User: The target is a bacterial isochorismatase family protein.

Target sequence: LEELLKAHQIEQLVITGMMTHICIDYGTRAAKELGYQPILIGDATATRDLNHNGKTVKAEDVQTAFLATLGIFASVQNTAEFLAKF

Starting nanobody, numbered sequentially along the chain: QVQLQESGGGLVAAGGSLRLSCAASGNSFEHLIVGWYRQAPGKERELVASINLYGRPDYADSVKGRFTISRDNAKNTVYLAMASLKPEDTAVYYCAAVDMPGGLALIRRGRPPVYWGQGTQVTVSS

All structures and effects discussed here are model predictions, untested by experiment.

For the first step, would the nanobody mutations L104A and P113A disrupt binding?

Expert: No, predicted binding looks undisturbed. In CDR3, L104 packs against target I15, whereas alanine only grazes L13 and V14. P113A gives up contact with target F86. These contacts seem dispensable here, but the starting design remains the template.

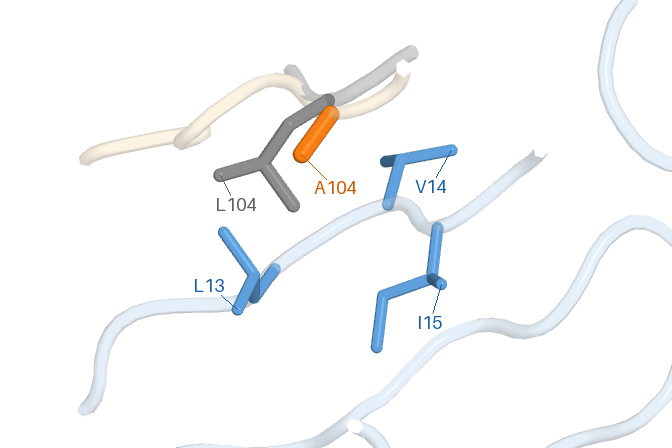
L104A near target L13, V14 and I15, with the old side chain gray, the new one orange and target residues blue. Dashes in these pictures mark polar contacts in a single prediction; some don't hold up in repeat predictions, and the text doesn't count them.

User: True or false: with P112L, the nanobody no longer binds as well as the template.

Expert: False; it is predicted to bind better. This CDR3 proline makes no lasting contact, while leucine reaches target F82 and F86, probably burying their greasy rings. Nanobody R108 also gains a salt bridge to target E11. This becomes the template.

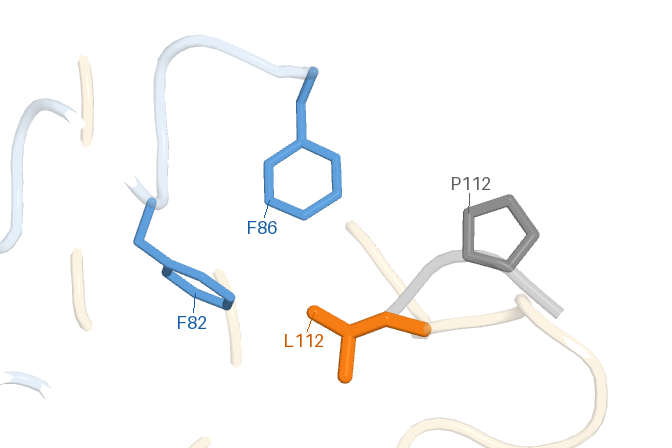
P112L with target F82 and F86.

User: Should I prioritize L53Q with R109G?

Expert: Yes, predicted binding rises. In CDR2, L53 only brushes target T16, but glutamine's amide hydrogen-bonds to it, and neighboring Y54 gains contact with target G17. CDR3 position 109 trades a faint contact with target Q9 for one with I10. The hydrogen bond is a plausible cause, though neither mutation is isolated. Both join the template.

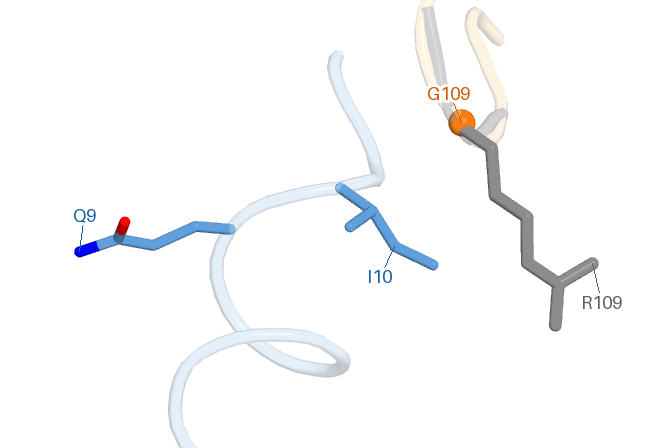
R109G with target Q9 and I10.

User: Would D58G disrupt binding?

Expert: No, modelled binding holds steady. This CDR2 aspartate only skims target A80, so glycine has little to lose. The template stays.

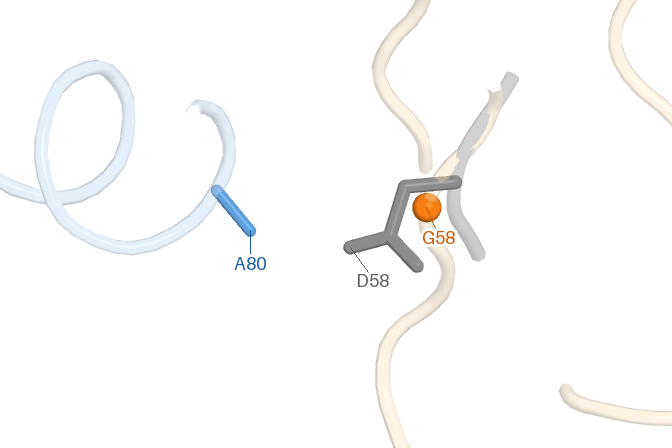
D58G with target A80.

User: True or false: V34L with D58G binds less well than the template.

Expert: False; it is expected to bind just as well. Valine and leucine at CDR1 position 34 are both at the fringe of target L83, and G58 again loses only a marginal contact. Neither is kept.

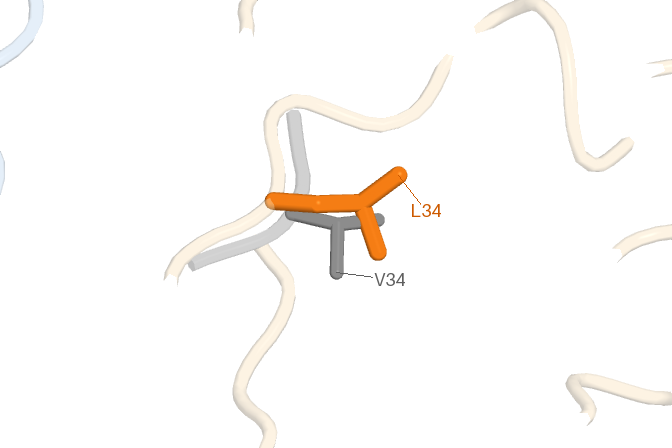
Close-up of V34L, with no target residue near enough to draw.

User: Should I prioritize D58G with R111K?

Expert: No particular reason; predicted binding is unchanged. G58 lets go of target A80 as before, and neither arginine nor lysine at CDR3 position 111 engages the target.

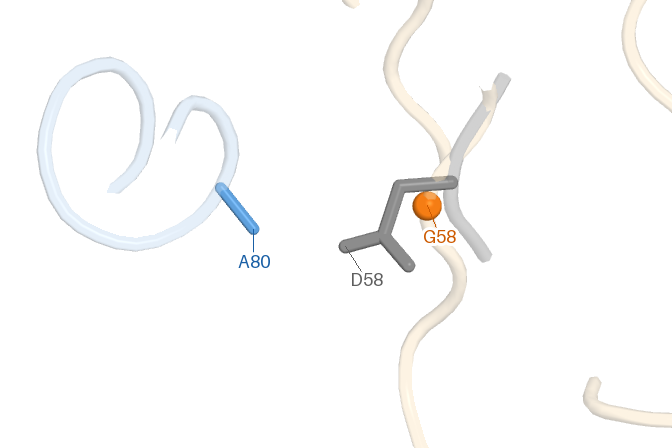
D58G beside target A80.

User: Would G103L disrupt binding?

Expert: Yes, predicted binding is severely disrupted. The backbone of G103, in CDR3, hydrogen-bonds to both the backbone and side chain of target T16. Leucine keeps the backbone pairing and touches target G17, but loses the side-chain bond and Y54's contact with G17. Glycine probably permits a close approach that a side chain obstructs.

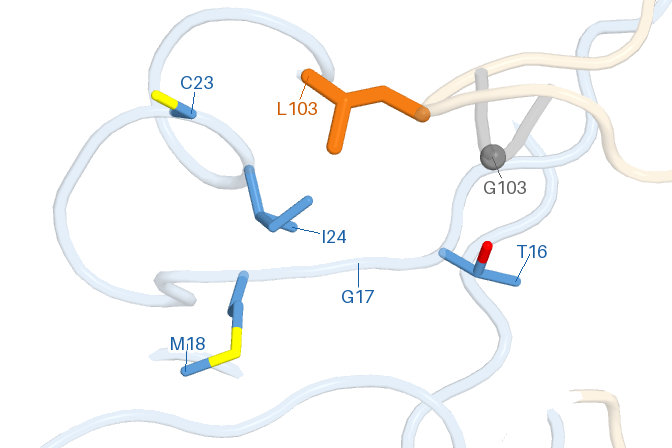
G103L with target T16, G17, M18, C23 and I24.

User: True or false: L104N with L112F binds less well than the template.

Expert: True, it is predicted to bind less well. L104 rests on target L13 and I15, which asparagine only grazes. F112 contacts target F82 and F86 just as leucine does. Since alanine at 104 was tolerated earlier, lost packing alone is an unconvincing explanation. A polar amide beside hydrophobic residues or a poorly fitting ring could be responsible.

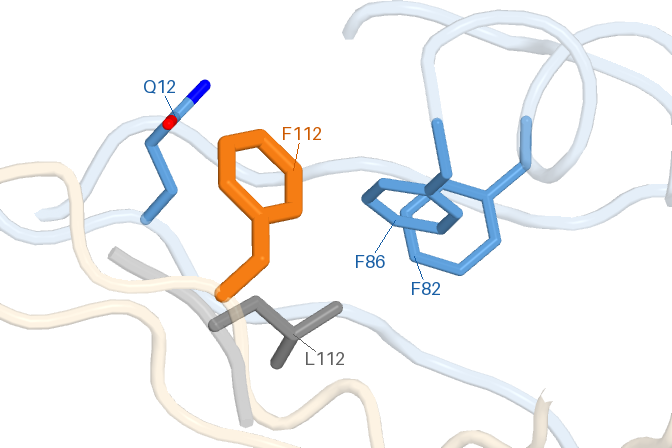
L112F with target Q12, F82 and F86.

User: Should I prioritize L104I with V114L?

Expert: No, deprioritize it; predicted binding falls. I104 keeps target L13 but loses I15, while CDR3 position 114 stays against target F86. Nanobody I33, V98 and A105 lose their packing on target L83, F82 and V14, respectively. The altered shapes may unsettle their neighbors, but either mutation could be the cause.

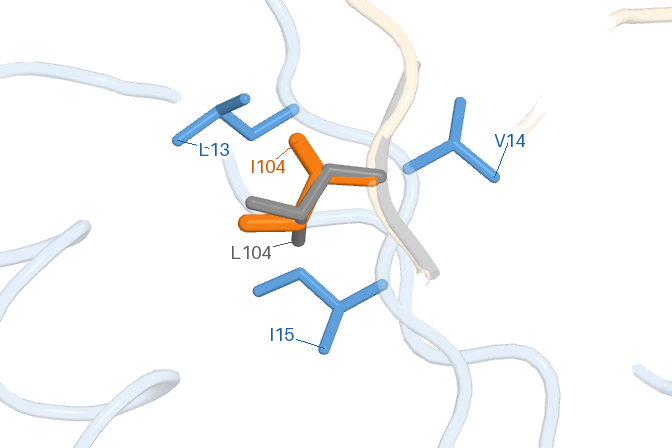
L104I with target L13, V14 and I15.

User: Would R111K alone disrupt binding?

Expert: No, computed binding looks undisturbed. The positive charge is conserved, and neither side chain has a stable target partner.

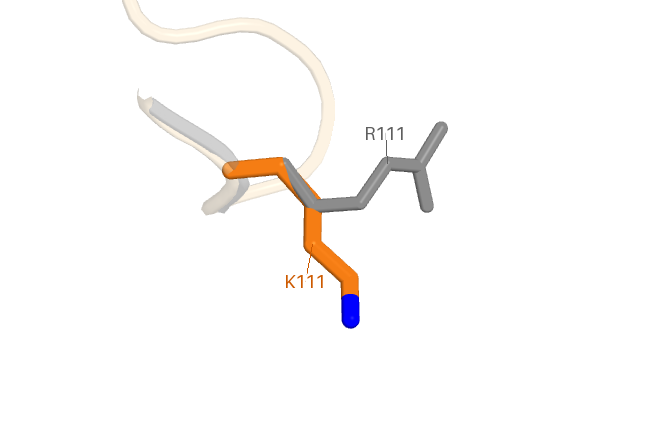
Close-up of R111K, with no target residue near enough to draw.

User: True or false: with E30S, the nanobody binds less well than the template.

Expert: False; it is predicted to bind just as well. This CDR1 position makes no persistent contact with either residue, so removing the charge seems immaterial.

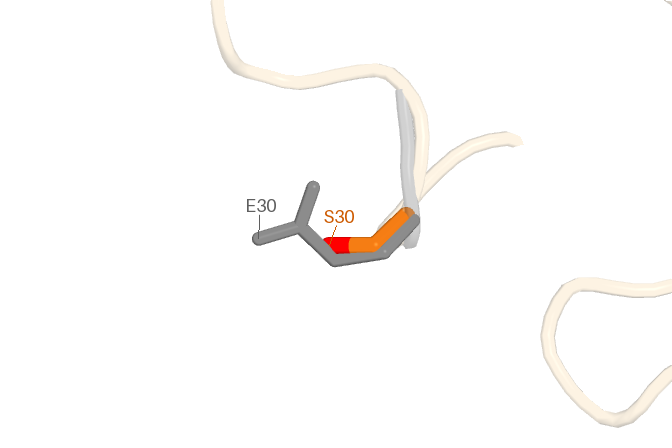
Close-up of E30S, with no target residue near enough to draw.

User: Should I prioritize R56K with D58G?

Expert: No particular reason; expected binding is about the same. In CDR2, R56 lies against target D43 and hydrogen-bonds to its backbone. Lysine keeps the contact without the bond, which therefore seems expendable. G58 again leaves target A80, and the template stays.

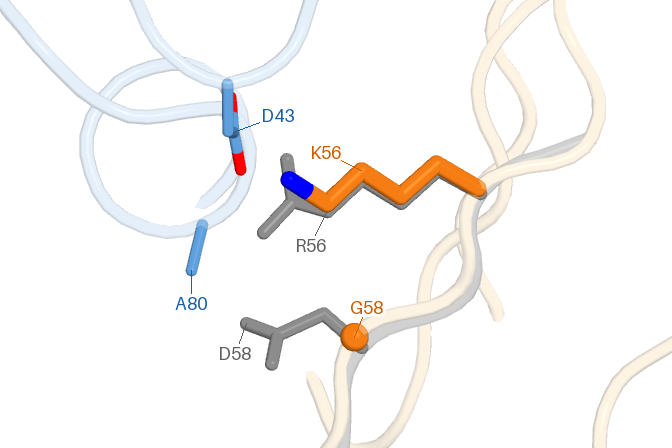
R56K and D58G with target D43 and A80.

User: Would G109K disrupt binding?

Expert: Yes, predicted binding drops sharply. G109 hardly touches the target, whereas lysine pairs its backbone with target Q12 and packs against Q12 and V14. The pose shifts, and nanobody Q53, Y54 and V98 lose target T16, G17 and F82, respectively. The new contacts seem to come at the expense of the existing fit. Size alone may not explain this, since the starting design has arginine here.

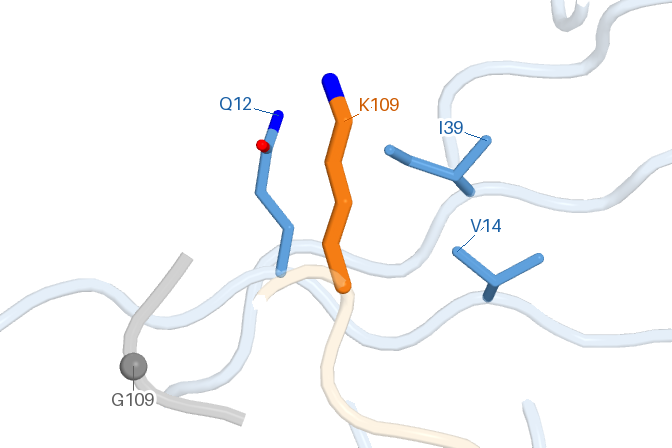
G109K with target Q12, V14 and I39, the old binder laid onto the new pose.

User: True or false: with I107H, the nanobody binds less well than the template.

Expert: True, modelled binding is weaker. I107, in CDR3, pairs its backbone with target Q12 and packs against Q12 and V14. Histidine adds a hydrogen bond to Q12 but loses V14. Hydrophobic cover for that valine appears to matter more than the polar gain.

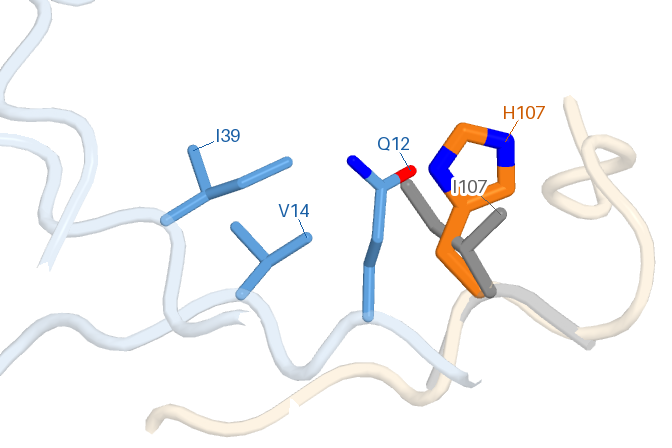
I107H with target Q12, V14 and I39.

User: Should I prioritize P101K?

Expert: No particular reason; predicted binding is unchanged. Neither residue at this CDR3 position holds on to the target, and the loop apparently manages without proline's rigidity.

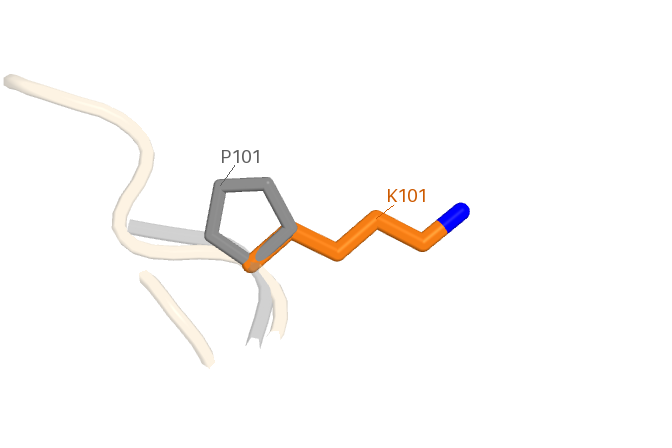
Close-up of P101K, with no target residue near enough to draw.

User: Would S50I disrupt binding?

Expert: Yes, binding is predicted to weaken. This CDR2 serine just brushes target T79 and L83. Isoleucine packs against both, but nanobody I33 loses L83 and V98 loses target F82. The branched side chain probably crowds out neighbors already covering this helix.

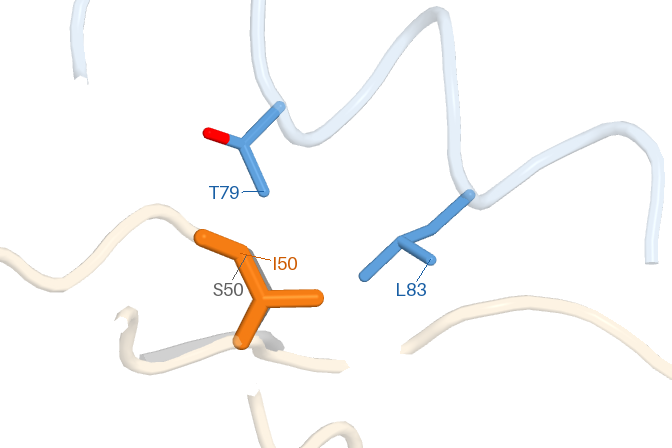
S50I with target T79 and L83.

User: True or false: G103Y with G109M binds less well than the template.

Expert: True, predicted binding is weaker. Position 103 leaves target T16 for M18, while the previously marginal position 109 contacts target Q12, V14, F82, K85 and F86. The pose shifts, costing Q53 its bond to target T16 and Y54 its contact with G17. Replacing either glycine can hurt on its own, so both mutations are suspects.

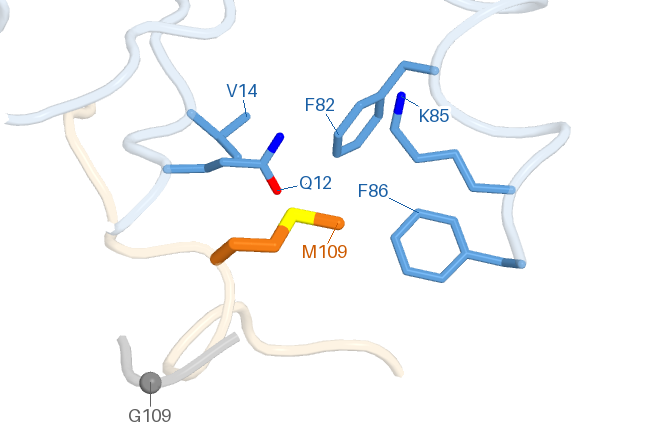
G109M with target Q12, V14, F82, K85 and F86, the old binder laid onto the new pose.

User: Should I prioritize R56W with A105L?

Expert: No, deprioritize it; computed binding falls. Tryptophan contacts target D43 and A44 but loses the hydrogen bond to D43, a loss lysine tolerates. In CDR3, L105 keeps alanine's backbone pairing and packing with target V14, while nanobody L112 loses target F82. Added bulk may be the problem, though the two mutations cannot be separated.

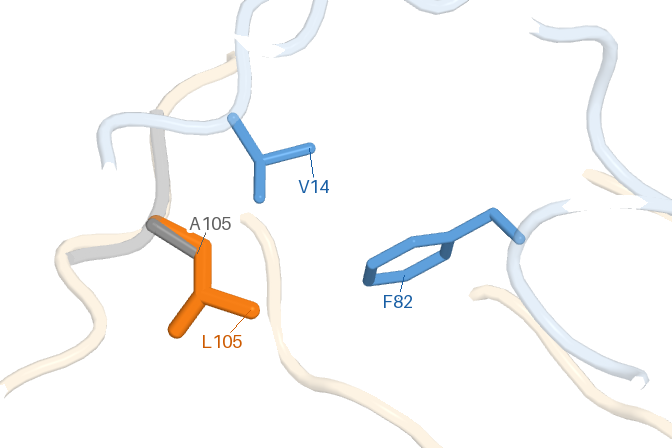
A105L with target V14 and F82.

User: Would G103M disrupt binding?

Expert: Yes, predicted binding is far weaker. Methionine packs against target T16 and G17 and keeps the backbone pairing, but loses glycine's bond to the T16 side chain. Like leucine and tyrosine, it fails to preserve that arrangement, suggesting that even a flexible side chain is too much here.

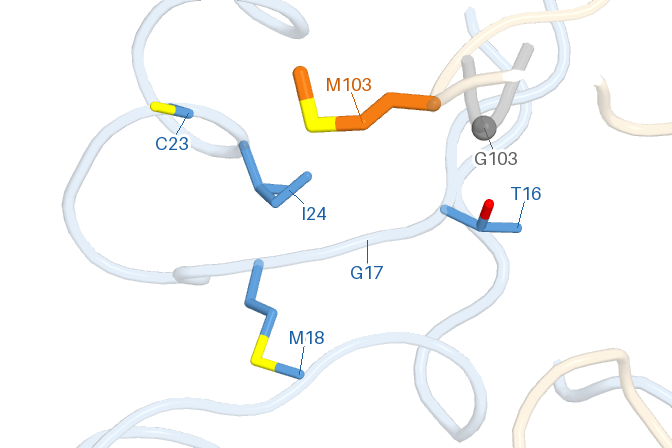
G103M with target T16, G17, M18, C23 and I24.

User: Which design is best overall?

Expert: The template from step 3, carrying L53Q, R109G and P112L. It is predicted to bind far better than the starting design, with a confidently modelled interface.

Its sequence is: QVQLQESGGGLVAAGGSLRLSCAASGNSFEHLIVGWYRQAPGKERELVASINQYGRPDYADSVKGRFTISRDNAKNTVYLAMASLKPEDTAVYYCAAVDMPGGLALIRGGRLPVYWGQGTQVTVSS

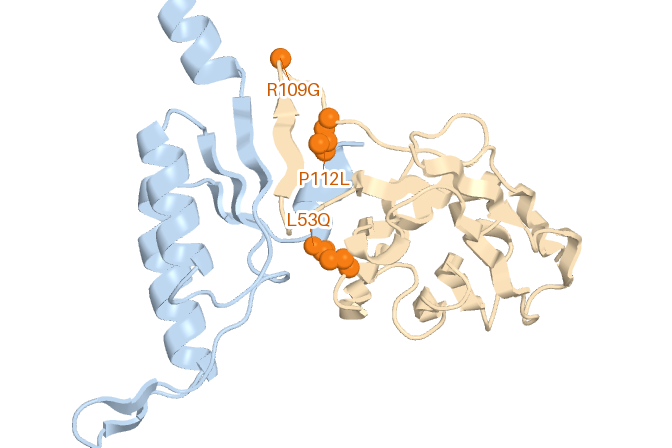
The whole final complex, with the target pale blue, the nanobody pale orange and side chains that differ from the start as orange spheres.

User: What does this target want from a binder?

Expert: The predictions favor a CDR3 that runs along the target's strand and adjoining loop, with the backbones of nanobody G103, A105 and I107 pairing with target T16, V14 and Q12. They favor glycine at 103 most strongly, and a hydrophobic residue at 107 to cover V14. Leucine at 104 and alanine at 105 are the cautious choices, while R108 supplies a positive partner for target E11.

They also favor hydrophobic cover for target F82, L83 and F86. Leucine at nanobody position 112 is the one improvement seen in isolation, and it works alongside I33, Y37, L47, V98, V114 and W116. In CDR2, they favor a small residue at 50 and, together with glycine at 109, a hydrogen-bonding glutamine at 53 facing target T16.

Nanobody positions 30, 58, 101 and 111 tolerate the substitutions tried. The predictions argue against bulk at 50 or 103, histidine at 107 and lysine at 109, each of which gains a local contact while giving up part of the existing fit.